Designing a minibinder against a flavodoxin-like protein

The target is a flavodoxin-like domain-containing protein from Verrucomicrobiales: MRINDSILILYASQTGTAEDLAKDTEEQLVELGYIVRCLDCYDTNPTFLREHKTCILIASTWADGDPPDDAETFYNDLENNKNLDLSHLRFAVFGLGDSAYEQFNECGKNFDRMLKERGGSRILPRVDCDVDMDAPFDQWVKNLTKRLAIDIVGHC

The starting binder has 65 residues: PLSLAERIREIRRQFRRRLQAALRKARESAKTKKPPPPDVVRQIRRKQKPKQAAAILRLIRESER

The two are predicted to dock like this:
Amino acid sequence: MRINDSILILYASQTGTAEDLAKDTEEQLVELGYIVRCLDCYDTNPTFLREHKTCILIASTWADGDPPDDAETFYNDLENNKNLDLSHLRFAVFGLGDSAYEQFNECGKNFDRMLKERGGSRILPRVDCDVDMDAPFDQWVKNLTKRLAIDIVGHC
Amino acid sequence: PLSLAERIREIRRQFRRRLQAALRKARESAKTKKPPPPDVVRQIRRKQKPKQAAAILRLIRESER
């Protein structure tokens, strides 16, 4: 029952970095026995979030704080659908940015806010990661797997 | 001792670092605070993504020997 409740990983990637981190996350969760579905935001829409109890969102920020090009529709649809009820959803956002640009992690911050505003519950604090991502990402996956393990035991 | 999965993650780290370095050089060459244009990003990705995929595939094939 709990194992069959697949974890949704969504990525919003311009350069391929968020995609790579999402696939790295997927591989680690699958190794631990979770059923995972990893999708580009391009290939889905926000109403799909109603079909999962847990969503992991890895999002980069692009020019002027905008979402990646391929995630623009998903981002705008989520922003415009203020009545989307996500009160069932547990989520974590890992944001990627570059502090050399003014709008640091704006896309990840906005995704995190929009999911919360629609009733979602955070399972980890949002991360606003800079270009030196290896250690923060590794720690975030450790925190994620620890949190997911606690939640499964808690339902038993 | 590194498992296959840990070796794949190290390859992913290596290529993430290469990508970030290439993007930084492109921004510095343009002397702007804006991200590189889409054409430049696409060229960098087209050079690196097949190399990463090939490296991961080789590692998997070696583990299956």

The site combines acidic helices with neighbouring loops. The binder's first helix points arginines at the target's Asp20, Asp24, Glu27, Glu31, Asp134 and Asp138. Its connecting loop rests on the target's Trp62, Ala63 and Tyr101, and its second helix reaches the target's Thr15, Glu19 and Asp20.

Nothing here has been tested in a lab; all structures and effects on binding are computed. Each variant changes the binder and is compared with the baseline, the best design so far.

1. Is a variant with Ala5 to Val, Arg12 to Ile, Leu23 to Glu and Lys33 to Phe predicted to strengthen or weaken binding? It is predicted to weaken it greatly, and no reliable placement emerges. Isoleucine cannot replace Arg12's salt bridges to the target's Asp20 and Glu27, and Glu23 puts a charge where leucine lay against the target's Thr15. Either could hurt, but the four changes cannot be separated.

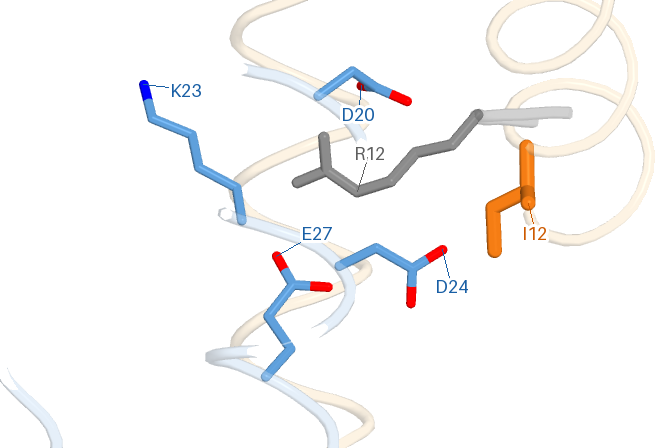
Arg12 to Ile, overlaid on the earlier pose near the target's Asp20, Asp24 and Glu27, with the old side chain gray, the new one orange and target residues blue. Dashes in these pictures mark polar contacts in a single prediction; only those that persist from model to model count as bonds in the text.

2. Does a variant with Arg27 to Lys and Pro38 to Lys at least match the baseline? Yes, it is predicted to surpass it by far, and it becomes the baseline. Lys27 trades packing on the target's Tyr101 for a salt bridge to Asp98. Lys38 pairs with the target's Asp69, where proline had no lasting contact. Together, the new charge pairs probably outweigh the binder's Arg45 losing its hydrogen bond to the backbone of the target's Thr15.

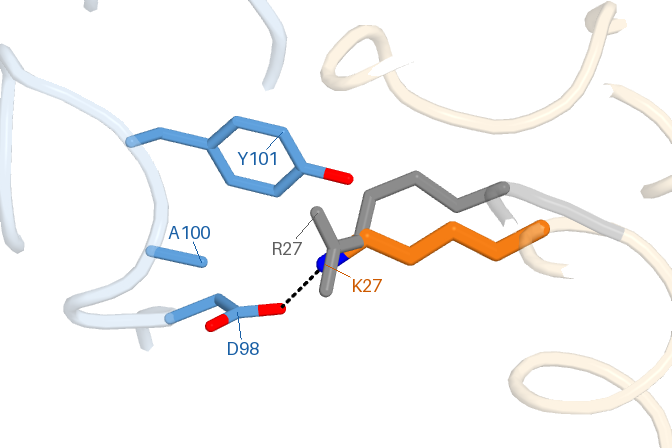
Arg27 to Lys beside the target's Asp98, Ala100 and Tyr101.

3. Would Arg24 to Lys and Ala30 to Gln make the binder better? Probably, yes; predicted binding improves, and both carry forward. Neither position holds a steady contact before or after, and the binder's Gln20 loses its hydrogen bond to the target's Thr17. The contacts do not explain this gain.

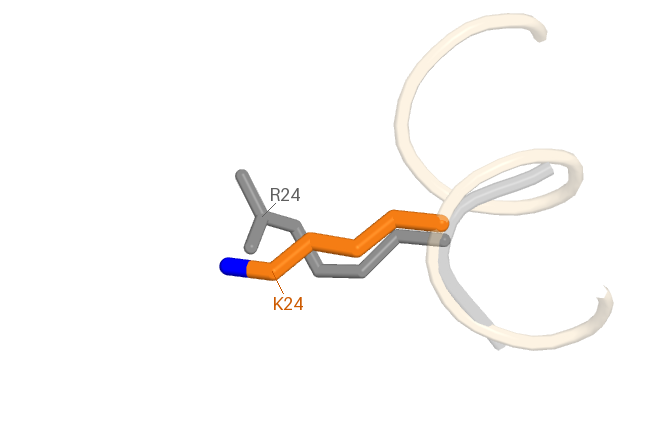
Arg24 to Lys, with no target residue near enough to draw.

4. Are Lys31 to Gly and Lys33 to Pro expected to strengthen or weaken binding? They are expected to weaken it sharply. Position 31 stays clear of the target, and position 33 still only grazes the target's Tyr101. Elsewhere, the binder's Lys49 loses a salt bridge to the target's Glu19, and Arg45 shifts its backbone hydrogen bond from the target's Gln14 to Thr15. Altered loop flexibility or reduced positive charge may be responsible.

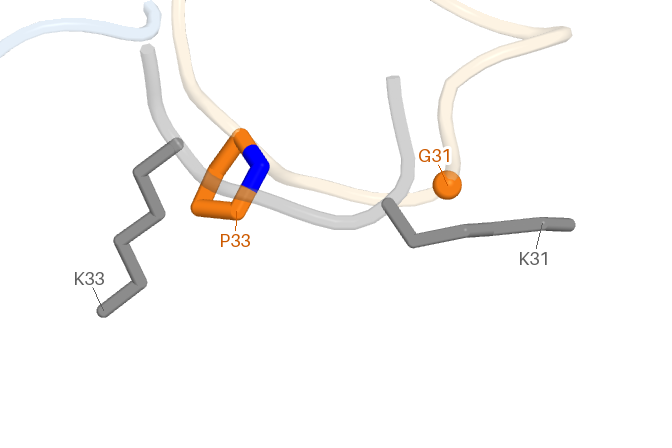
Lys33 to Pro and Lys31 to Gly, with no target residue in drawing range.

5. Can Arg13 to Phe with Leu19 to Tyr hold the baseline's level? No, the prediction falls far short and gives no trustworthy pose. Phenylalanine cannot keep Arg13's salt bridge to the target's Asp138. Tyrosine may also be too bulky where Leu19 skimmed the target's loop around Gly16.

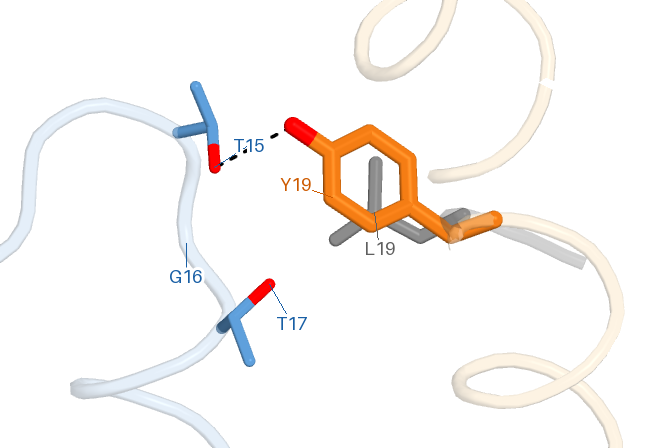
Leu19 to Tyr next to the target's Thr15, Gly16 and Thr17.

6. Would Ala5 to Lys, Arg13 to Asn, Arg17 to His and Val41 to Gly improve the binder? Probably not; it looks far worse, with no dependable modelled complex. The variant removes the arginines paired with the target's Asp138 and Asp134, along with the valine resting on its Thr15 and Trp62. The added lysine at the edge evidently does not compensate.

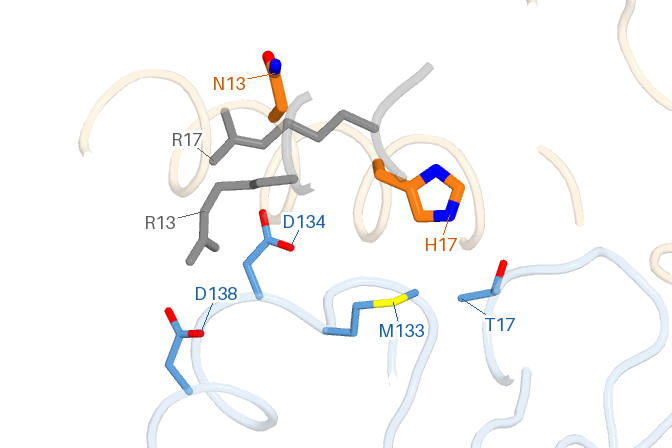
Arg13 to Asn and Arg17 to His, overlaid on the earlier pose near the target's Asp134 and Asp138.

7. Which way do Arg9 to Ala and Lys27 to Leu move predicted binding? Steeply down, leaving the pose uncertain. Arg9 packed on the target's Asp24 and Gln28 and paired with Glu31, while Lys27 paired with the target's Asp98. Neither replacement is charged, so anchors near both ends of the first helix are probably lost.

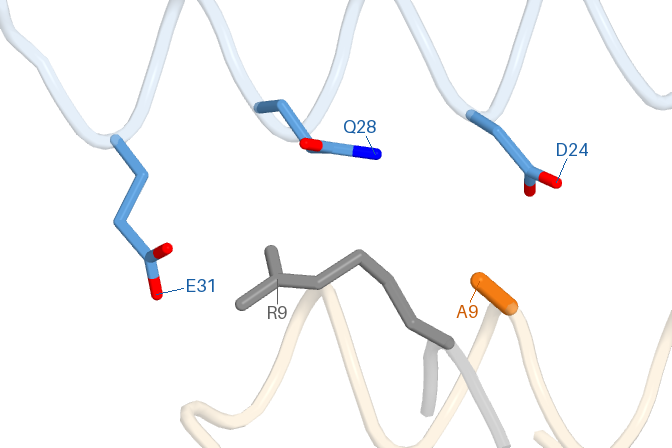
Arg9 to Ala near the target's Asp24, Gln28 and Glu31.

8. Is a variant with Ala5 to Glu and Lys34 to Leu at least as good as the baseline? No, it is predicted to be much worse and has no convincing pose. The original residues only brushed the target, Ala5 at Glu31 and Lys34 at Tyr101, so lost contacts explain little. Repulsion between the new glutamate and the target's Glu31 is one possibility.

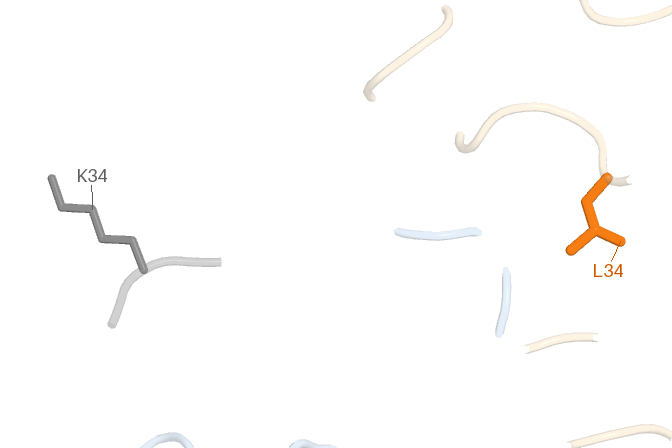
Lys34 to Leu, overlaid on the earlier pose, with no target residue close enough to show.

9. Would Arg12 to Lys, Arg13 to Tyr, Lys27 to Ile and Pro36 to Ala help? Probably not; the prediction is far poorer, and the binder finds no settled position. Tyrosine and isoleucine cannot form the salt bridges to the target's Asp138 and Asp98. Lys12 keeps its charge but may not span the target's Asp20 and Glu27 as arginine did. Pro36 had only slight contact with the target's Trp62.

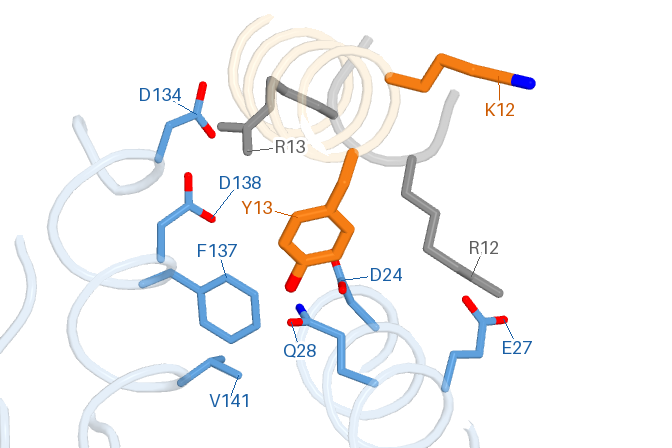
Arg13 to Tyr and Arg12 to Lys, overlaid on the earlier pose near the target's Asp24, Glu27, Asp134 and Asp138.

10. Are Arg17 to Lys and Lys49 to His predicted to tighten or loosen binding? They are predicted to loosen it greatly. Lys17 only grazes the target's Asp134, with which arginine formed a salt bridge. Histidine, shorter and mostly neutral, gives up Lys49's bridge to the target's Glu19. These losses seem to outweigh any relief from no longer holding a positive charge near the target's Lys23.

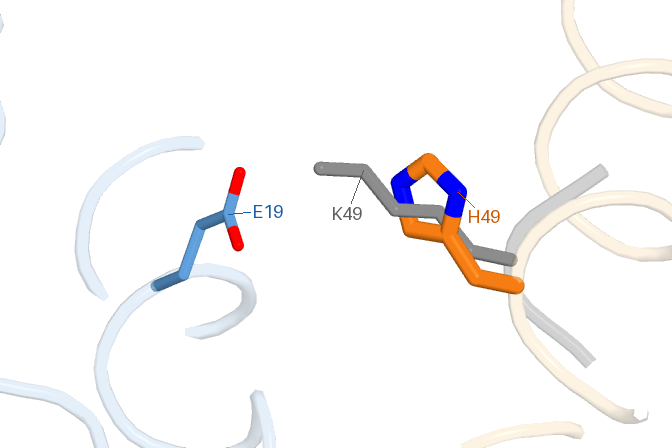
Lys49 to His near the target's Glu19.

11. Does a variant with Pro50 to Ala and Ser63 to Ala measure up to the baseline? Yes, it is predicted to exceed it, and it takes over. Neither position steadily touches the target, before or after. However, the binder's Lys27 gains a hydrogen bond to the target's Tyr101, and Arg45 gains packing on the target's Ser13 and Gln14. Alanine favors helices, so a steadier second helix may contribute.

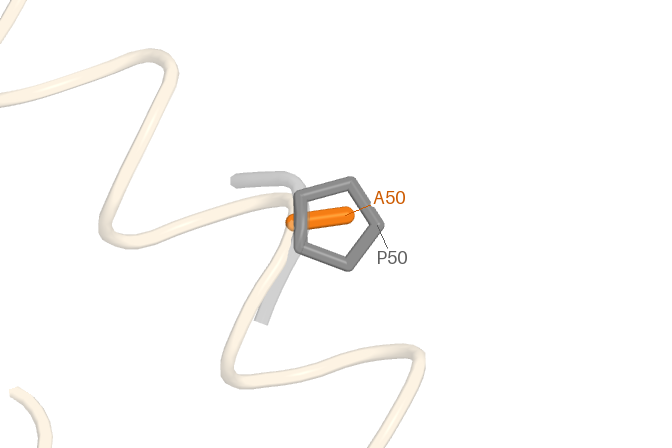
Pro50 to Ala, with no target residue near enough to draw.

12. Would Leu19 to Asn and Leu23 to Arg make a better binder? Probably not; the prediction is much worse. Asn19 gives up leucine's packing on the target's Gly16. Arg23 still lies against the target's Thr15 and adds hydrogen bonds to Thr15 and Thr17, so the contacts alone do not account for the drop. The cost of partly burying a charge may exceed what those bonds return.

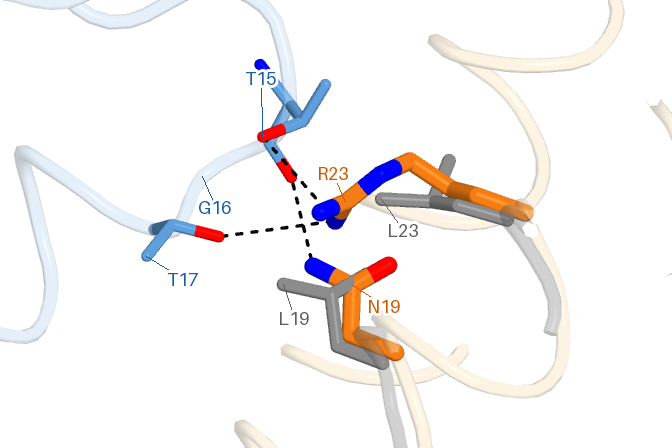
Leu23 to Arg and Leu19 to Asn beside the target's Thr15, Gly16 and Thr17.

13. Should Leu19 to Thr, Lys34 to Glu, Asp39 to Pro and Ala53 to Glu strengthen or weaken binding? They are predicted to strengthen it, and all four join the baseline. Thr19 also gives up the packing on the target's Gly16, so that contact appears dispensable. Glu34 grazes the target's Tyr101 as lysine did, and positions 39 and 53 stay out of contact. The binder's Val41 gains packing on the target's Gln14, but no single change can be credited.

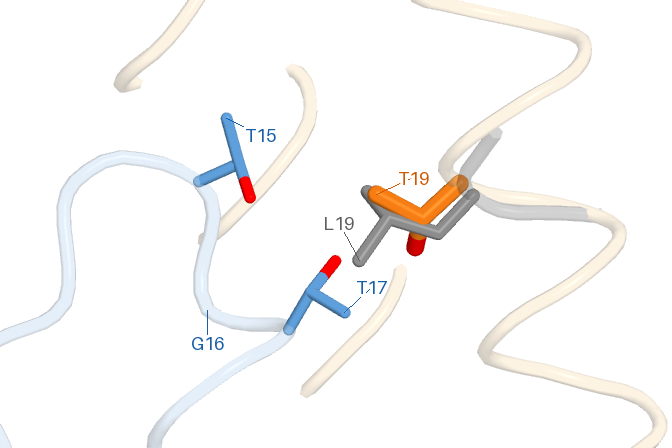
Leu19 to Thr beside the target's Thr15, Gly16 and Thr17.

14. Does Gln20 to Ser with Pro35 to Arg keep pace with the baseline? No, it is predicted to fall short. The smaller serine hardly reaches the target's Met133, on which glutamine packed. Arg35 keeps proline's contacts with the target's Trp62, Ala63 and Tyr101, though it may hold the loop less firmly.

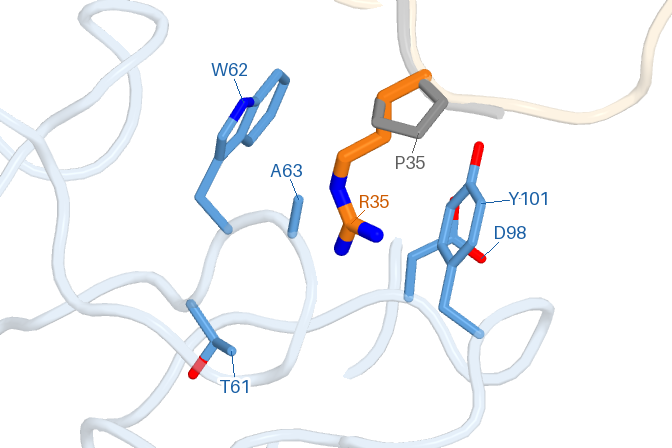
Pro35 to Arg among the target's Trp62, Ala63, Asp98 and Tyr101.

15. Would Ile8 to Val, Lys27 to Leu, Lys38 to Met and Arg45 to Asn be an improvement? Probably not; it looks far worse, and the modelled pose is unreliable. Ile8 was marginal, but Lys27 bonded to the target's Tyr101 and Lys38 paired with its Asp69. Arg45 lay along the target's loop from Ser13 to Gly16, bonding to the backbone and pairing with Glu19. Short, neutral asparagine is unlikely to do all that.

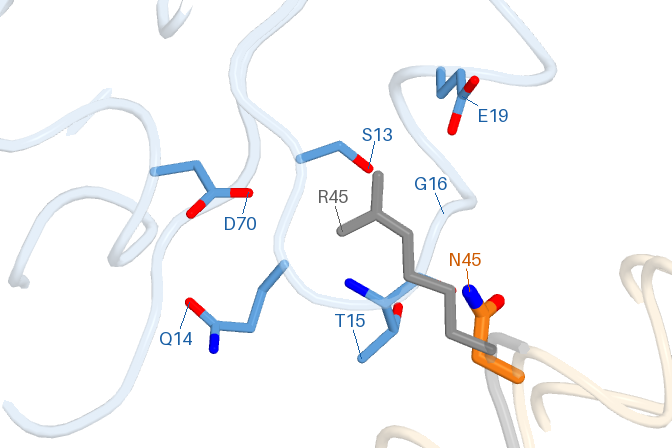
Arg45 to Asn near the target's Ser13, Gln14, Thr15, Gly16 and Glu19.

16. Do Arg12 to Lys and Arg17 to Ile raise or lower predicted affinity? They lower it greatly, and no credible pose remains. Isoleucine cannot keep Arg17's salt bridge to the target's Asp134. Lysine has fewer hydrogen-bond donors than arginine to offer the target's Asp20 and Glu27, though its share of the loss is unknown.

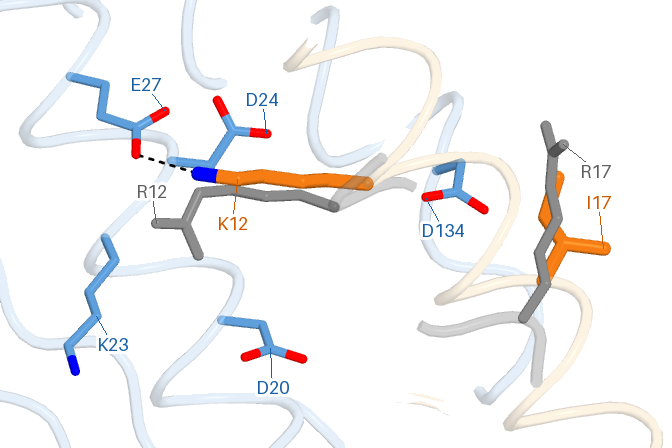
Arg12 to Lys and Arg17 to Ile near the target's Asp20, Asp24, Glu27 and Asp134.

17. Does a variant with Ala5 to Gly, Arg17 to Lys, Lys33 to Pro and Leu57 to Glu clear the baseline's bar? No, the prediction is worse. Lys17 keeps the bridge to the target's Asp134 this time, and the other changed positions touch little or nothing. The binder's Arg12 and Arg16 both lose bridges to the target's Asp20, with Arg12 pairing with Asp24 instead. That rearrangement may cost more than a new bridge from the binder's Arg42 to the target's Asp69 supplies.

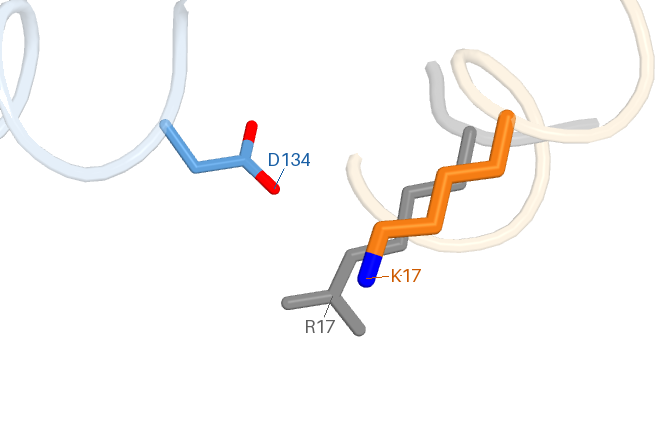
Arg17 to Lys beside the target's Asp134.

18. Would Ile8 to Lys and Lys49 to Phe make the binder better? Probably not; predicted binding is far weaker. Lys8 gains a salt bridge to the target's Glu27, but Phe49 loses the one to Glu19, and the pose shifts. The binder's Lys27, Val41 and Arg45 lose contacts with the target's Tyr101, Gln14 and Ser13, respectively. The new charge pair apparently cannot make up for the disturbed fit.

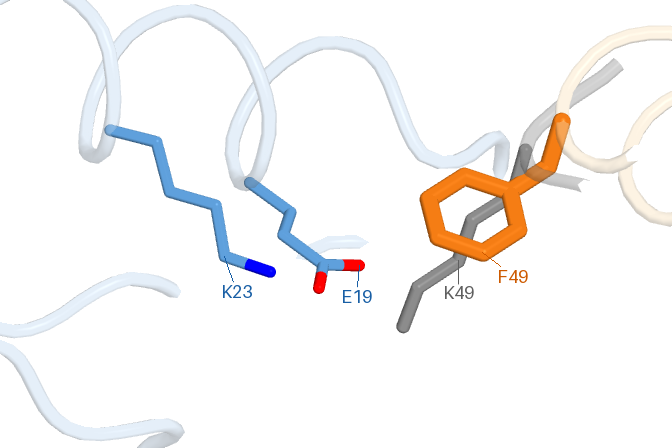
Lys49 to Phe near the target's Glu19 and Lys23.

The best design overall is variant 13, which has a confidently modelled interface and is predicted to bind far better than the start: PLSLAERIREIRRQFRRRTQAALKKAKESQKTKEPPPKPVVRQIRRKQKAKQEAAILRLIREAER

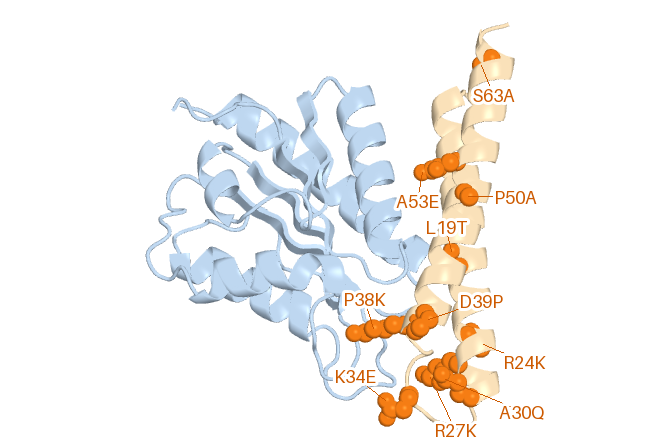
The final complex, with the target pale blue, the binder pale orange and side chains that differ from the start as orange spheres.

What does this target want from a binder? The predictions favor long, positive side chains facing its acidic residues. On the binder's first helix, Arg9 pairs with the target's Glu31, Arg12 with Asp20 and Glu27, Arg16 with Asp20 and Asp24, Arg13 with Asp134 and Asp138, and Arg17 with Asp134. The binder's Lys27 bonds to the target's Tyr101. On the second helix, Lys38 meets the target's Asp69, Arg45 and Lys49 meet Glu19, and Gln52 bonds to Asp20.

At the target's loops, the predictions favor uncharged packing: the binder's Leu23 on Thr15, Pro35 on Trp62, Ala63 and Tyr101, Val41 on Gln14, Thr15 and Trp62, and Gln20 on Met133. Threonine is tolerated at binder position 19.

They disfavor neutralizing the salt-bridging residues, swapping Arg12 or Arg17 for lysine, putting either charge at binder position 23, and adding a contact at the expense of the overall fit. Every variant combines changes, so these preferences are inferences about individual positions.